# Fitting an antibody to a cytochrome b5 domain, one side chain at a time

A tryptophan sits on a helix of our target, a cytochrome b5 heme-binding domain-containing protein, with a glutamate beside it and a phenylalanine one turn away. Together with nearby helices and loops, they form the site for an antibody Fv, a pair of heavy and light variable domains.

The target sequence: MADPLASPRPHLQSTKSFDPRTPVALEKPKEDPISYEELQKHDGSDPNHPVWVAVKGTIFDVSRNNAYGQGGNYHVFAGKDPSRALAMSSLKPEDCVPDWSDLEDKHKTVLDEWYTFFSKRYNIVGKVSHEAKL

The starting Fv: VH: QVQLQESGPGLVKPSETLSLTCTVSGFSIVIQFIHWVRQAPGKGLEWLGVIIPGLETGYNTPFTSRLTISVDTSKNQFSLKLSSVTAADTAVYYCARDYLRALDHWGQGTLVTVSS VL: EIVLTQSPDFQSVTPKEKVTITCRASQSVGLSLHWYQQKPDQSPKLLIKHASTLASGIPSRFSGSGSGTDFTLTINSLEAEDAATYYCQQGSIFTSTFGQGTKLEIK

Co-folded model of the target and the binder:
């Protein structure tokens, strides 16, 4: 699974270039363990529920961006951990899976950039946990 | 077959707005992004900006107050507007596709001259 | 902001010789450094991606090396058609920077 606590890469020391042009007020990140099954309920099919996307196992609330909602260009990612697809620059549903561990370094770098991009724009709801109990 | 083609007027008067389009085909424009790059006569390449459709744009710092990049996904068209132009904005303007952060396909470029 | 500095700015070279061009980044860019060739009146063409991977259709006489801040483009047996300007480029999701260029001419 993704390692969101990995040491910052030297390239990420200049992450100010990833800052949104319009400031976004972010809440303190939450660390709640959340099952993959619960994540899947947040795919935009229920308009009264927030839309979630996980990146490297960290769950982001992307509700403010309609691109993840029904009919949006990024809807294929909603309610999933599409880390592999993001690393590969893919919109294929079969790539929208969490495991990116076998990918080359160039793909892992792209994924890390997506993680930084999300972390500057969306509240962190929790982390995907395979130990979350029903 | 990835294709990119820039178009727009070749001549723009000082203080006016330079407007260009880039028409693309052969790839997914929502996950493989379009950059704008320019080159003044006899000079090097200068990155202008990138658009991430449905999300945001990134602009090179000197241009943040004058540059607008946009996309119309229904037409597969990207637009660049640069306001308040001067002779220093005379250049060949390119659009290029970002795939895994390399710019692997470029349009042919379009020359824009800023002259009275 | 990352600044890329190429060396040399200009080089006059003899065919069949080995040519080396360097690119130095002001901060580490890992392997996210790419090389482009531009001939007069043409669009730039991607040569090397991710420091060392040849782009599709590029002759094997071209190679790239380096990581972090110091990168090298090598042409192992220069051909006349290699007379061009060469640029390094660093790219991330939201920004990009080009080196100032290195012009190669054939003696």
């Amino acid at each position: 699974m993704a390692d969101p606590l990995a040491s910052p890469r030297p390239h990420l020391q200049s992450t100010k270039s990833f800052d949104p042009r319009t400031p976004v007020a972010l809440e303190k990140p939450k660390e709640d363990p959340i099952s993959y099954e619960e994540l899947q309920k947040h795919d935009g099919s229920d308009p009264n529920h927030p839309v979630w996307v996980a990146v490297k196992g960290t769950i982001f609330d992307v509700s403010r961006n309609n691109a993840y909602g029904q009919g949006g260009n990024y809807h294929v990612f909603a309610g999933k951990d599409p880390s592999r697809a993001l690393a590969m620059s893919s919109l294929k549903p079969e790539d929208c899976v969490p495991d990116w561990s076998d990918l080359e370094d160039k793909h892992k770098t792209v994924l890390d950039e997506w993680y930084t991009f999300f972390s500057k724009r969306y509240n962190i709801v929790g982390k995907v946990s395979h130990e979350a109990k029903l | 077959q990835v294709q990119l083609q820039e178009s727009g007027p070749g001549l723009v008067k000082p203080s006016e707005t330079l407007s260009l389009t880039c028409t693309v085909s052969g790839f997914s424009i929502v996950i493989q992004f379009i950059h704008w790059v320019r080159q003044a006569p006899g000079k090097g390449l200068e990155w202008l900006g990138v658009i991430i459709p449905g999300l945001e744009t990134g602009y090179n710092t000197p241009f943040t107050s004058r540059l607008t990049i946009s996309v119309d996904t229904s037409k597969n068209q990207f637009s660049l507007k640069l306001s308040s132009v001067t002779a220093a904005d005379t250049a060949v303007y390119y659009c290029a596709r970002d795939y895994l952060r390399a710019l692997d396909h470029w349009g042919q470029g379009t020359l824009v001259t800023v002259s009275s | 902001e990352i600044v890329l500095t190429q060396s040399p700015d200009f080089q006059s070279v003899t065919p069949k010789e080995k040519v080396t061009i360097t690119c130095r980044a002001s901060q580490s860019v890992g392997l996210s450094l790419h090389w482009y060739q531009q001939k007069p009146d043409q669009s730039p063409k991607l040569l090397i991606k991710h420091a060392s991977t040849l782009a599709s259709g590029i002759p094997s006489r071209f190679s790239g090396s380096g990581s972090g801040t110091d990168f090298t483009l090598t042409i192992n047996s220069l051909e006349a058609e290699d007379a061009a300007t060469y640029y390094c480029q660093q790219g991330s999701i939201f920004t990009s920077t080009f080196g100032q260029g290195t012009k190669l001419e054939i003696k």

Every structure here is a computed model, and every effect on binding comes from a calculation rather than a measurement. Numbering runs sequentially along each chain, not by an antibody scheme. Binder residues are marked heavy or light, and all others belong to the target.

At the start, heavy Ile31, Phe33 and Leu55 and light Ile93 gather around the target's Trp114. Heavy Glu56 forms a salt bridge with target Arg121, as does heavy Arg101 with target Glu113. Each candidate is made from the best design so far, the baseline, and compared with it.

## 1. What does a tyrosine do in place of heavy Gly54?

Heavy p.Gly54Tyr is predicted to be neutral. The CDR-H2 glycine hydrogen-bonds through its backbone to target Asn65. Tyrosine keeps that bond, rests against Ala67 and Asn73, and hydrogen-bonds to Asn73. The added contacts bring no clear gain, perhaps because glycine's backbone freedom is worth as much, and the baseline stands.

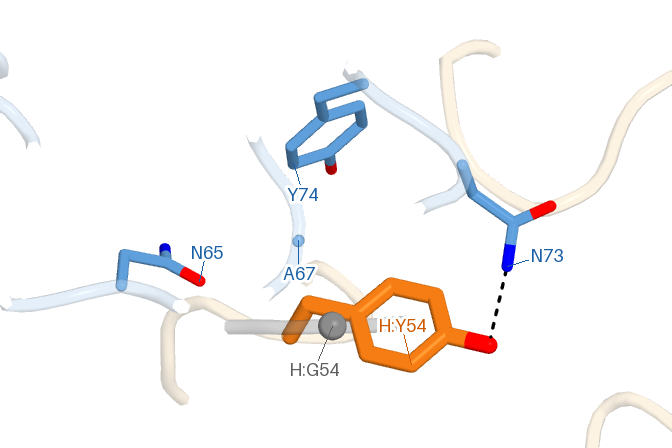
Heavy p.Gly54Tyr beside target Asn65, Ala67, Asn73 and Tyr74, with the old residue in gray, the new one in orange and the target's residues in blue. Dashes in these pictures mark polar contacts in a single prediction; the text follows the consensus of the predictions, so the two can differ.

## 2. How does the same swap fare at light Gly91?

Light p.Gly91Tyr ranks far lower. This CDR-L3 glycine only grazes target Glu113, and tyrosine finds no lasting contact. Meanwhile, heavy Leu100 loses target Val110 and light Ile93 loses target Phe117. The ring probably crowds the neighboring loops while contributing nothing itself.

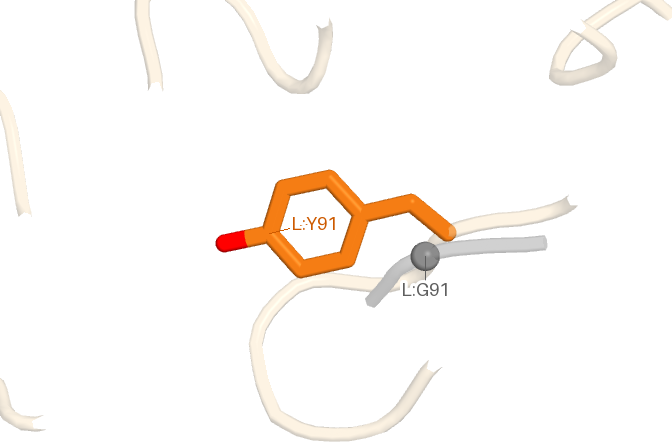
Light p.Gly91Tyr, with no target residue near enough to be drawn.

## 3. What if light Ser28 becomes aromatic?

Predicted affinity falls sharply with light p.Ser28Phe. The serine lies in CDR-L1, just brushing target Pro10 and His11. With phenylalanine, the binder cannot be placed reliably on the target, so contacts cannot explain the loss.

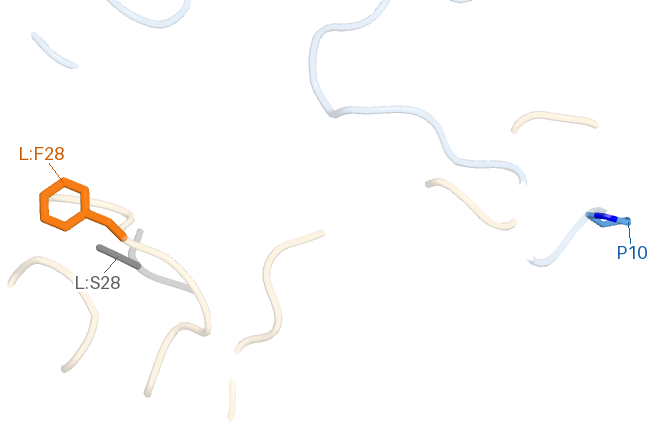
Light p.Ser28Phe near target Pro10.

## 4. Does a charge suit heavy position 55?

Heavy p.Leu55Arg is computed to be unfavorable. The CDR-H2 leucine nestles among the target's Tyr74, Trp114 and Phe117, whereas arginine holds no steady contact. Some packing appears elsewhere, but the backbone hydrogen bonds from heavy Pro53 to target Tyr74 and from heavy Gly54 to target Asn65 disappear. This aromatic patch likely offers too little compensation for taking a charge out of water.

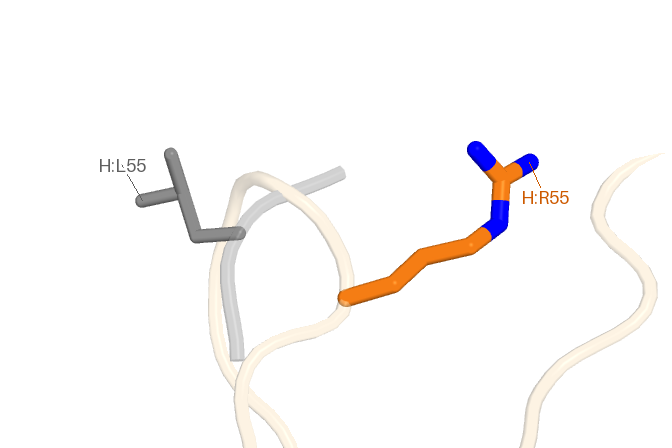
Heavy p.Leu55Arg, with the old binder laid onto the new pose and no target residue within drawing distance.

## 5. What happens when heavy Ile31 gains a ring?

The candidate with heavy p.Ile31Tyr ranks far below the baseline. Isoleucine reaches from CDR-H1 to the target's Phe77, Ser89, Leu91 and Trp114. Tyrosine touches these plus Tyr74 and Ser90, but the binder shifts. Heavy Val30 stops packing against target Tyr74, heavy Leu55 leaves target Phe117, and the bond to Asn65 breaks. The larger side chain seems to fit only by displacing its neighbors.

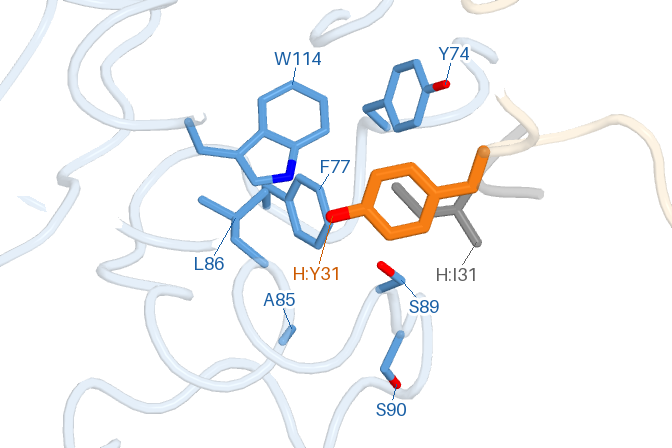
Heavy p.Ile31Tyr among target Tyr74, Phe77, Ala85, Leu86, Ser89, Ser90 and Trp114.

## 6. How does an acid fare opposite the target's Lys106?

Light p.His50Glu is predicted to be strongly deleterious. The CDR-L2 histidine lies against Lys106, and so does glutamate, but the opposite charges form no salt bridge. The pose moves, costing packing against the target's Tyr74, Val110 and Phe18. That wider disturbance may account for the drop.

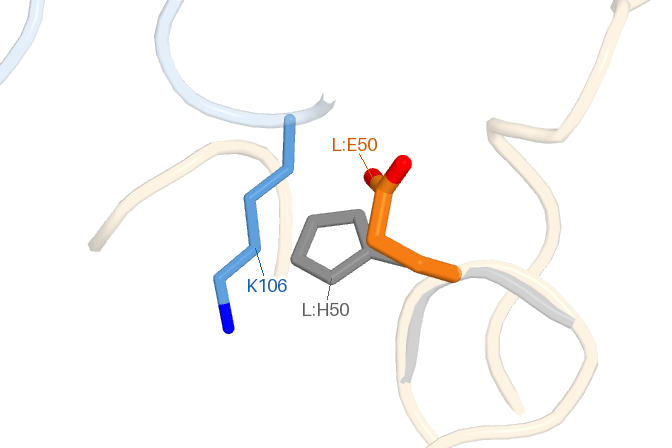
Light p.His50Glu at target Lys106, with the old binder laid onto the new pose.

## 7. Can a polar side chain stand in for heavy Ile31?

With heavy p.Ile31Gln, predicted affinity falls steeply. No trustworthy pose emerges, so the new contacts are unknown. Isoleucine's partners are largely hydrophobic, and an amide would plausibly lack hydrogen bonds among them. Taken with the tyrosine result, this suggests a need for something both compact and nonpolar.

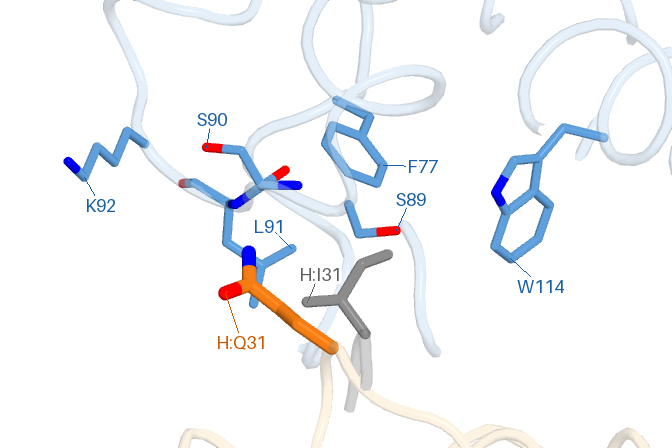
Heavy p.Ile31Gln laid onto the earlier design's pose, with target Phe77, Ser89, Ser90, Leu91, Lys92 and Trp114.

## 8. What does tryptophan do at heavy position 100?

Heavy p.Leu100Trp ranks much lower, leaving the starting design as the baseline. The CDR-H3 leucine lies along a target helix at Lys106, His107 and Val110. The candidate's placement is too uncertain to read, so the idea that tryptophan is too bulky remains a guess.

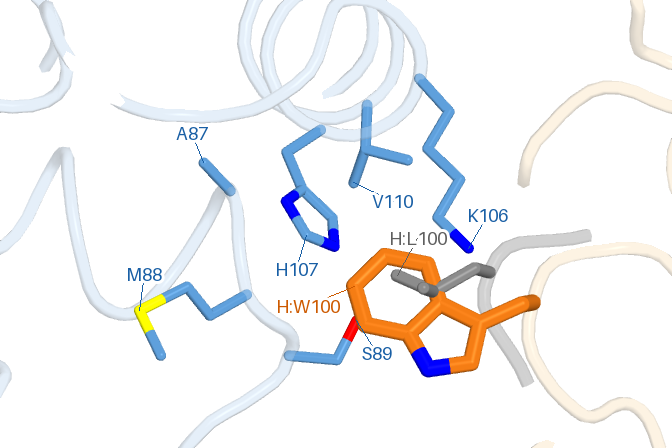
Heavy p.Leu100Trp with target Ala87, Met88, Ser89, Lys106, His107 and Val110.

## 9. What if light Phe94 gives up its ring?

Predicted affinity rises with light p.Phe94Leu, and this candidate becomes the baseline. The CDR-L3 phenylalanine touches target Phe18 and Phe117, while leucine keeps only Phe117. Elsewhere, heavy Pro53 gains a backbone hydrogen bond to target Asn73 and heavy Leu100 reaches target Met88, although the Asn65 bond and heavy Leu55's contact with Trp114 are lost. The smaller side chain may let the heavy loops settle differently, but these mixed changes give no single explanation.

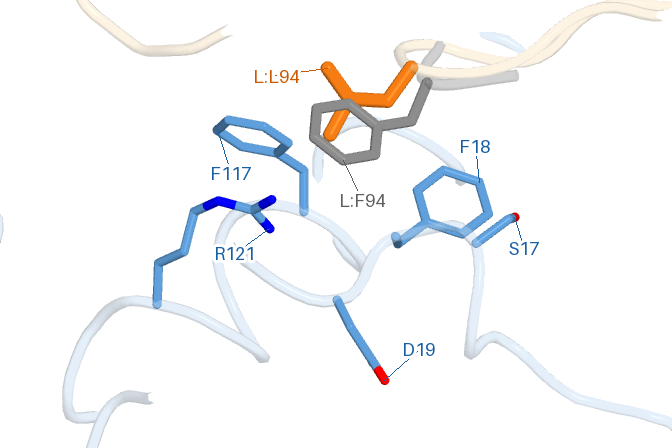
Light p.Phe94Leu beside target Ser17, Phe18, Asp19, Phe117 and Arg121.

## 10. Does branching matter at light position 93?

Light p.Ile93Leu is computed to be favorable and is carried forward. Both isomers contact the target's Phe18, Trp114 and Phe117 and make a backbone hydrogen bond to Glu113, but leucine also leans on Glu113. Heavy Ile52 and Leu55 now meet target Trp114 and the Asn65 bond returns, while the Asn73 bond and heavy Leu100's contact with Val110 go. Moving the branch outward may improve packing around the tryptophan in this particular background.

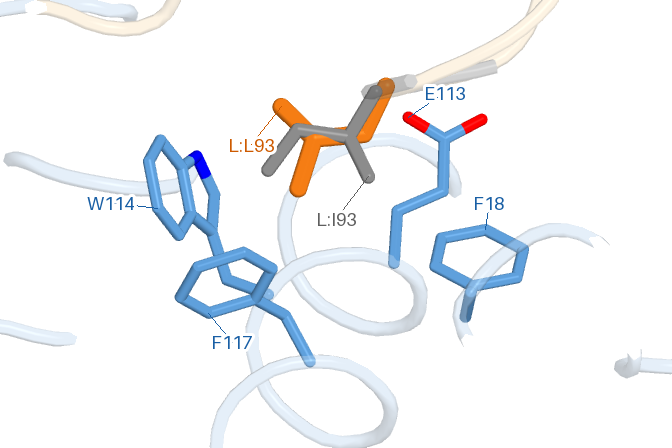
Light p.Ile93Leu against target Phe18, Glu113, Trp114 and Phe117.

## 11. What follows when heavy Ile29 loses its side chain?

Heavy p.Ile29Gly is predicted to be beneficial and joins the baseline. The CDR-H1 isoleucine has no stable contact with the target, whereas glycine forms a backbone-to-backbone hydrogen bond with Leu91. Heavy Ile31 gains a similar bond with target Ser89 and renews its packing against Phe77 and Trp114, while heavy Val30 lets go of target Asn73 and Tyr74. Glycine's flexibility probably allows the binder's loop to lie along the target's.

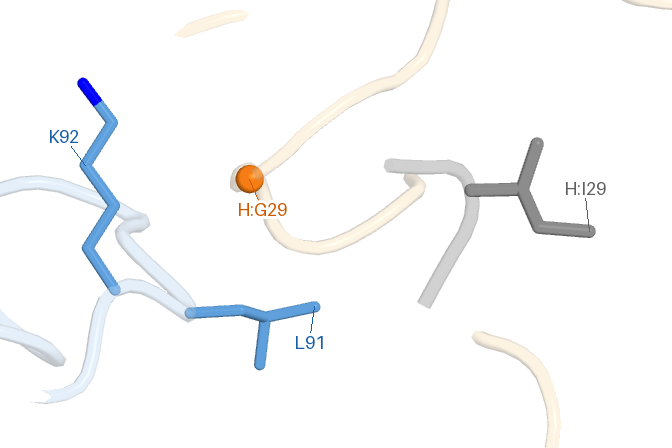
Heavy p.Ile29Gly near target Leu91 and Lys92, with the old binder laid onto the new pose.

## 12. How does isoleucine compare at heavy position 55?

Heavy p.Leu55Ile ranks about level with the baseline and is not kept. Leucine now contacts the target's Tyr68, Tyr74 and Trp114, and isoleucine adds Phe117. Other heavy residues lose packing against target Trp114, Arg21 and Val110, which may offset that addition. The patch seems to accept either hydrophobic isomer more readily than arginine.

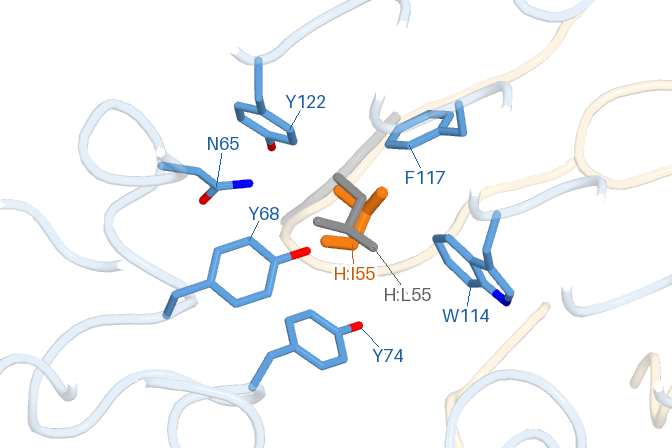
Heavy p.Leu55Ile among target Asn65, Tyr68, Tyr74, Trp114, Phe117 and Tyr122.

## 13. What does extra reach do for heavy Val30?

Predicted affinity hardly moves with heavy p.Val30Met, so valine stays. In this baseline, valine only skims the target's Ser89, Ser90 and Leu91. Methionine settles against Ser89 and heavy Leu100 picks up target Lys106, but heavy Tyr99 loses its hydrogen bond to the backbone of target Met88. It looks like an even trade.

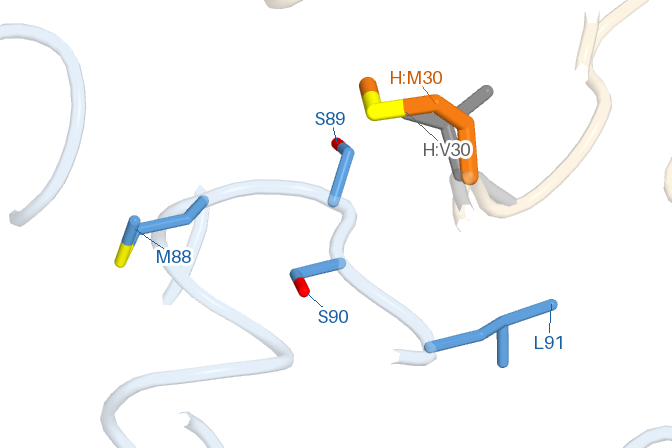
Heavy p.Val30Met alongside target Met88, Ser89, Ser90 and Leu91.

## 14. What if light position 93 returns to isoleucine?

Light p.Leu93Ile is predicted to be neutral, and the baseline keeps leucine. Both residues touch the target's Phe18, Trp114 and Phe117 and keep the backbone bond to Glu113, while heavy Leu55 gains contact with target Phe117. Leucine's earlier advantage thus appears to depend on context, possibly fading once CDR-H1 has rearranged.

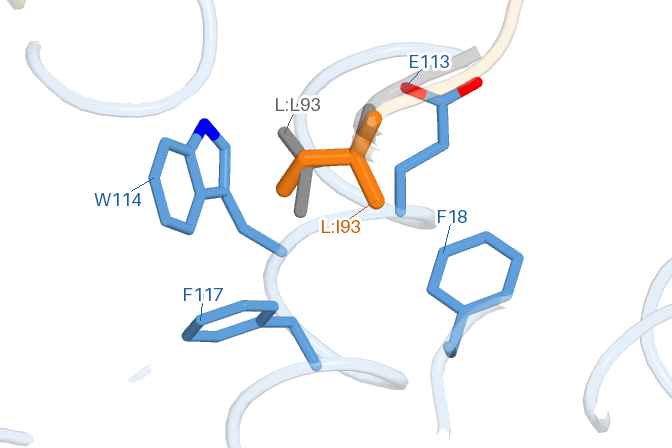
Light p.Leu93Ile against target Phe18, Glu113, Trp114 and Phe117.

## What this target wants from a binder

The best design combines heavy p.Ile29Gly with light p.Ile93Leu and p.Phe94Leu. It ranks far higher than the start, and its interface is predicted with confidence.

Its sequence: VH: QVQLQESGPGLVKPSETLSLTCTVSGFSGVIQFIHWVRQAPGKGLEWLGVIIPGLETGYNTPFTSRLTISVDTSKNQFSLKLSSVTAADTAVYYCARDYLRALDHWGQGTLVTVSS VL: EIVLTQSPDFQSVTPKEKVTITCRASQSVGLSLHWYQQKPDQSPKLLIKHASTLASGIPSRFSGSGSGTDFTLTINSLEAEDAATYYCQQGSLLTSTFGQGTKLEIK

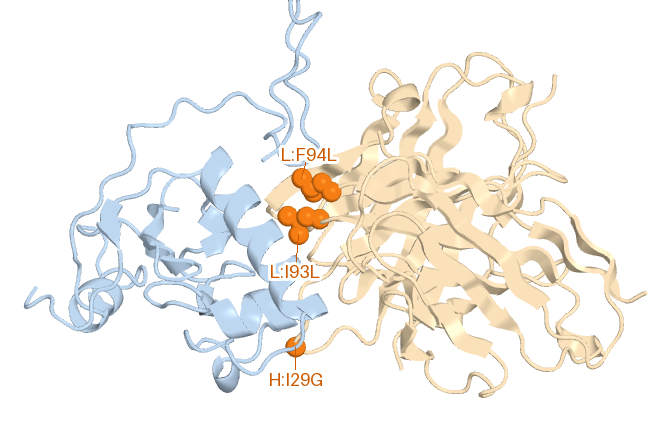
The whole final complex, with the target in pale blue, the binder in pale orange and the side chains that differ from the start as orange spheres.

The predictions favor medium-sized aliphatic side chains against the target's aromatic core. Heavy Ile31, Ile52 and Leu55 and light Leu93 join heavy Phe33 around target Trp114. Either leucine or isoleucine serves at heavy 55 and light 93 in the final background. At light 94, leucine is preferred to phenylalanine, and in the final model it touches both Phe18 and Phe117 of the target.

Around that core, the models favor glycine at heavy 29, with the CDR-H1 backbone bonding to target Ser89 and Leu91. They also retain leucine at heavy 100, histidine at light 50, and the salt bridges from heavy Glu56 and Arg101, though no mutation tests those bridges.

The predictions argue against large rings at heavy 31 and 100 or light 28 and 91, and against glutamine at heavy 31, arginine at heavy 55 and glutamate at light 50. Extra contacts at heavy 30 and 54 bring no clear predicted benefit, so judge each side chain by what happens across the whole interface.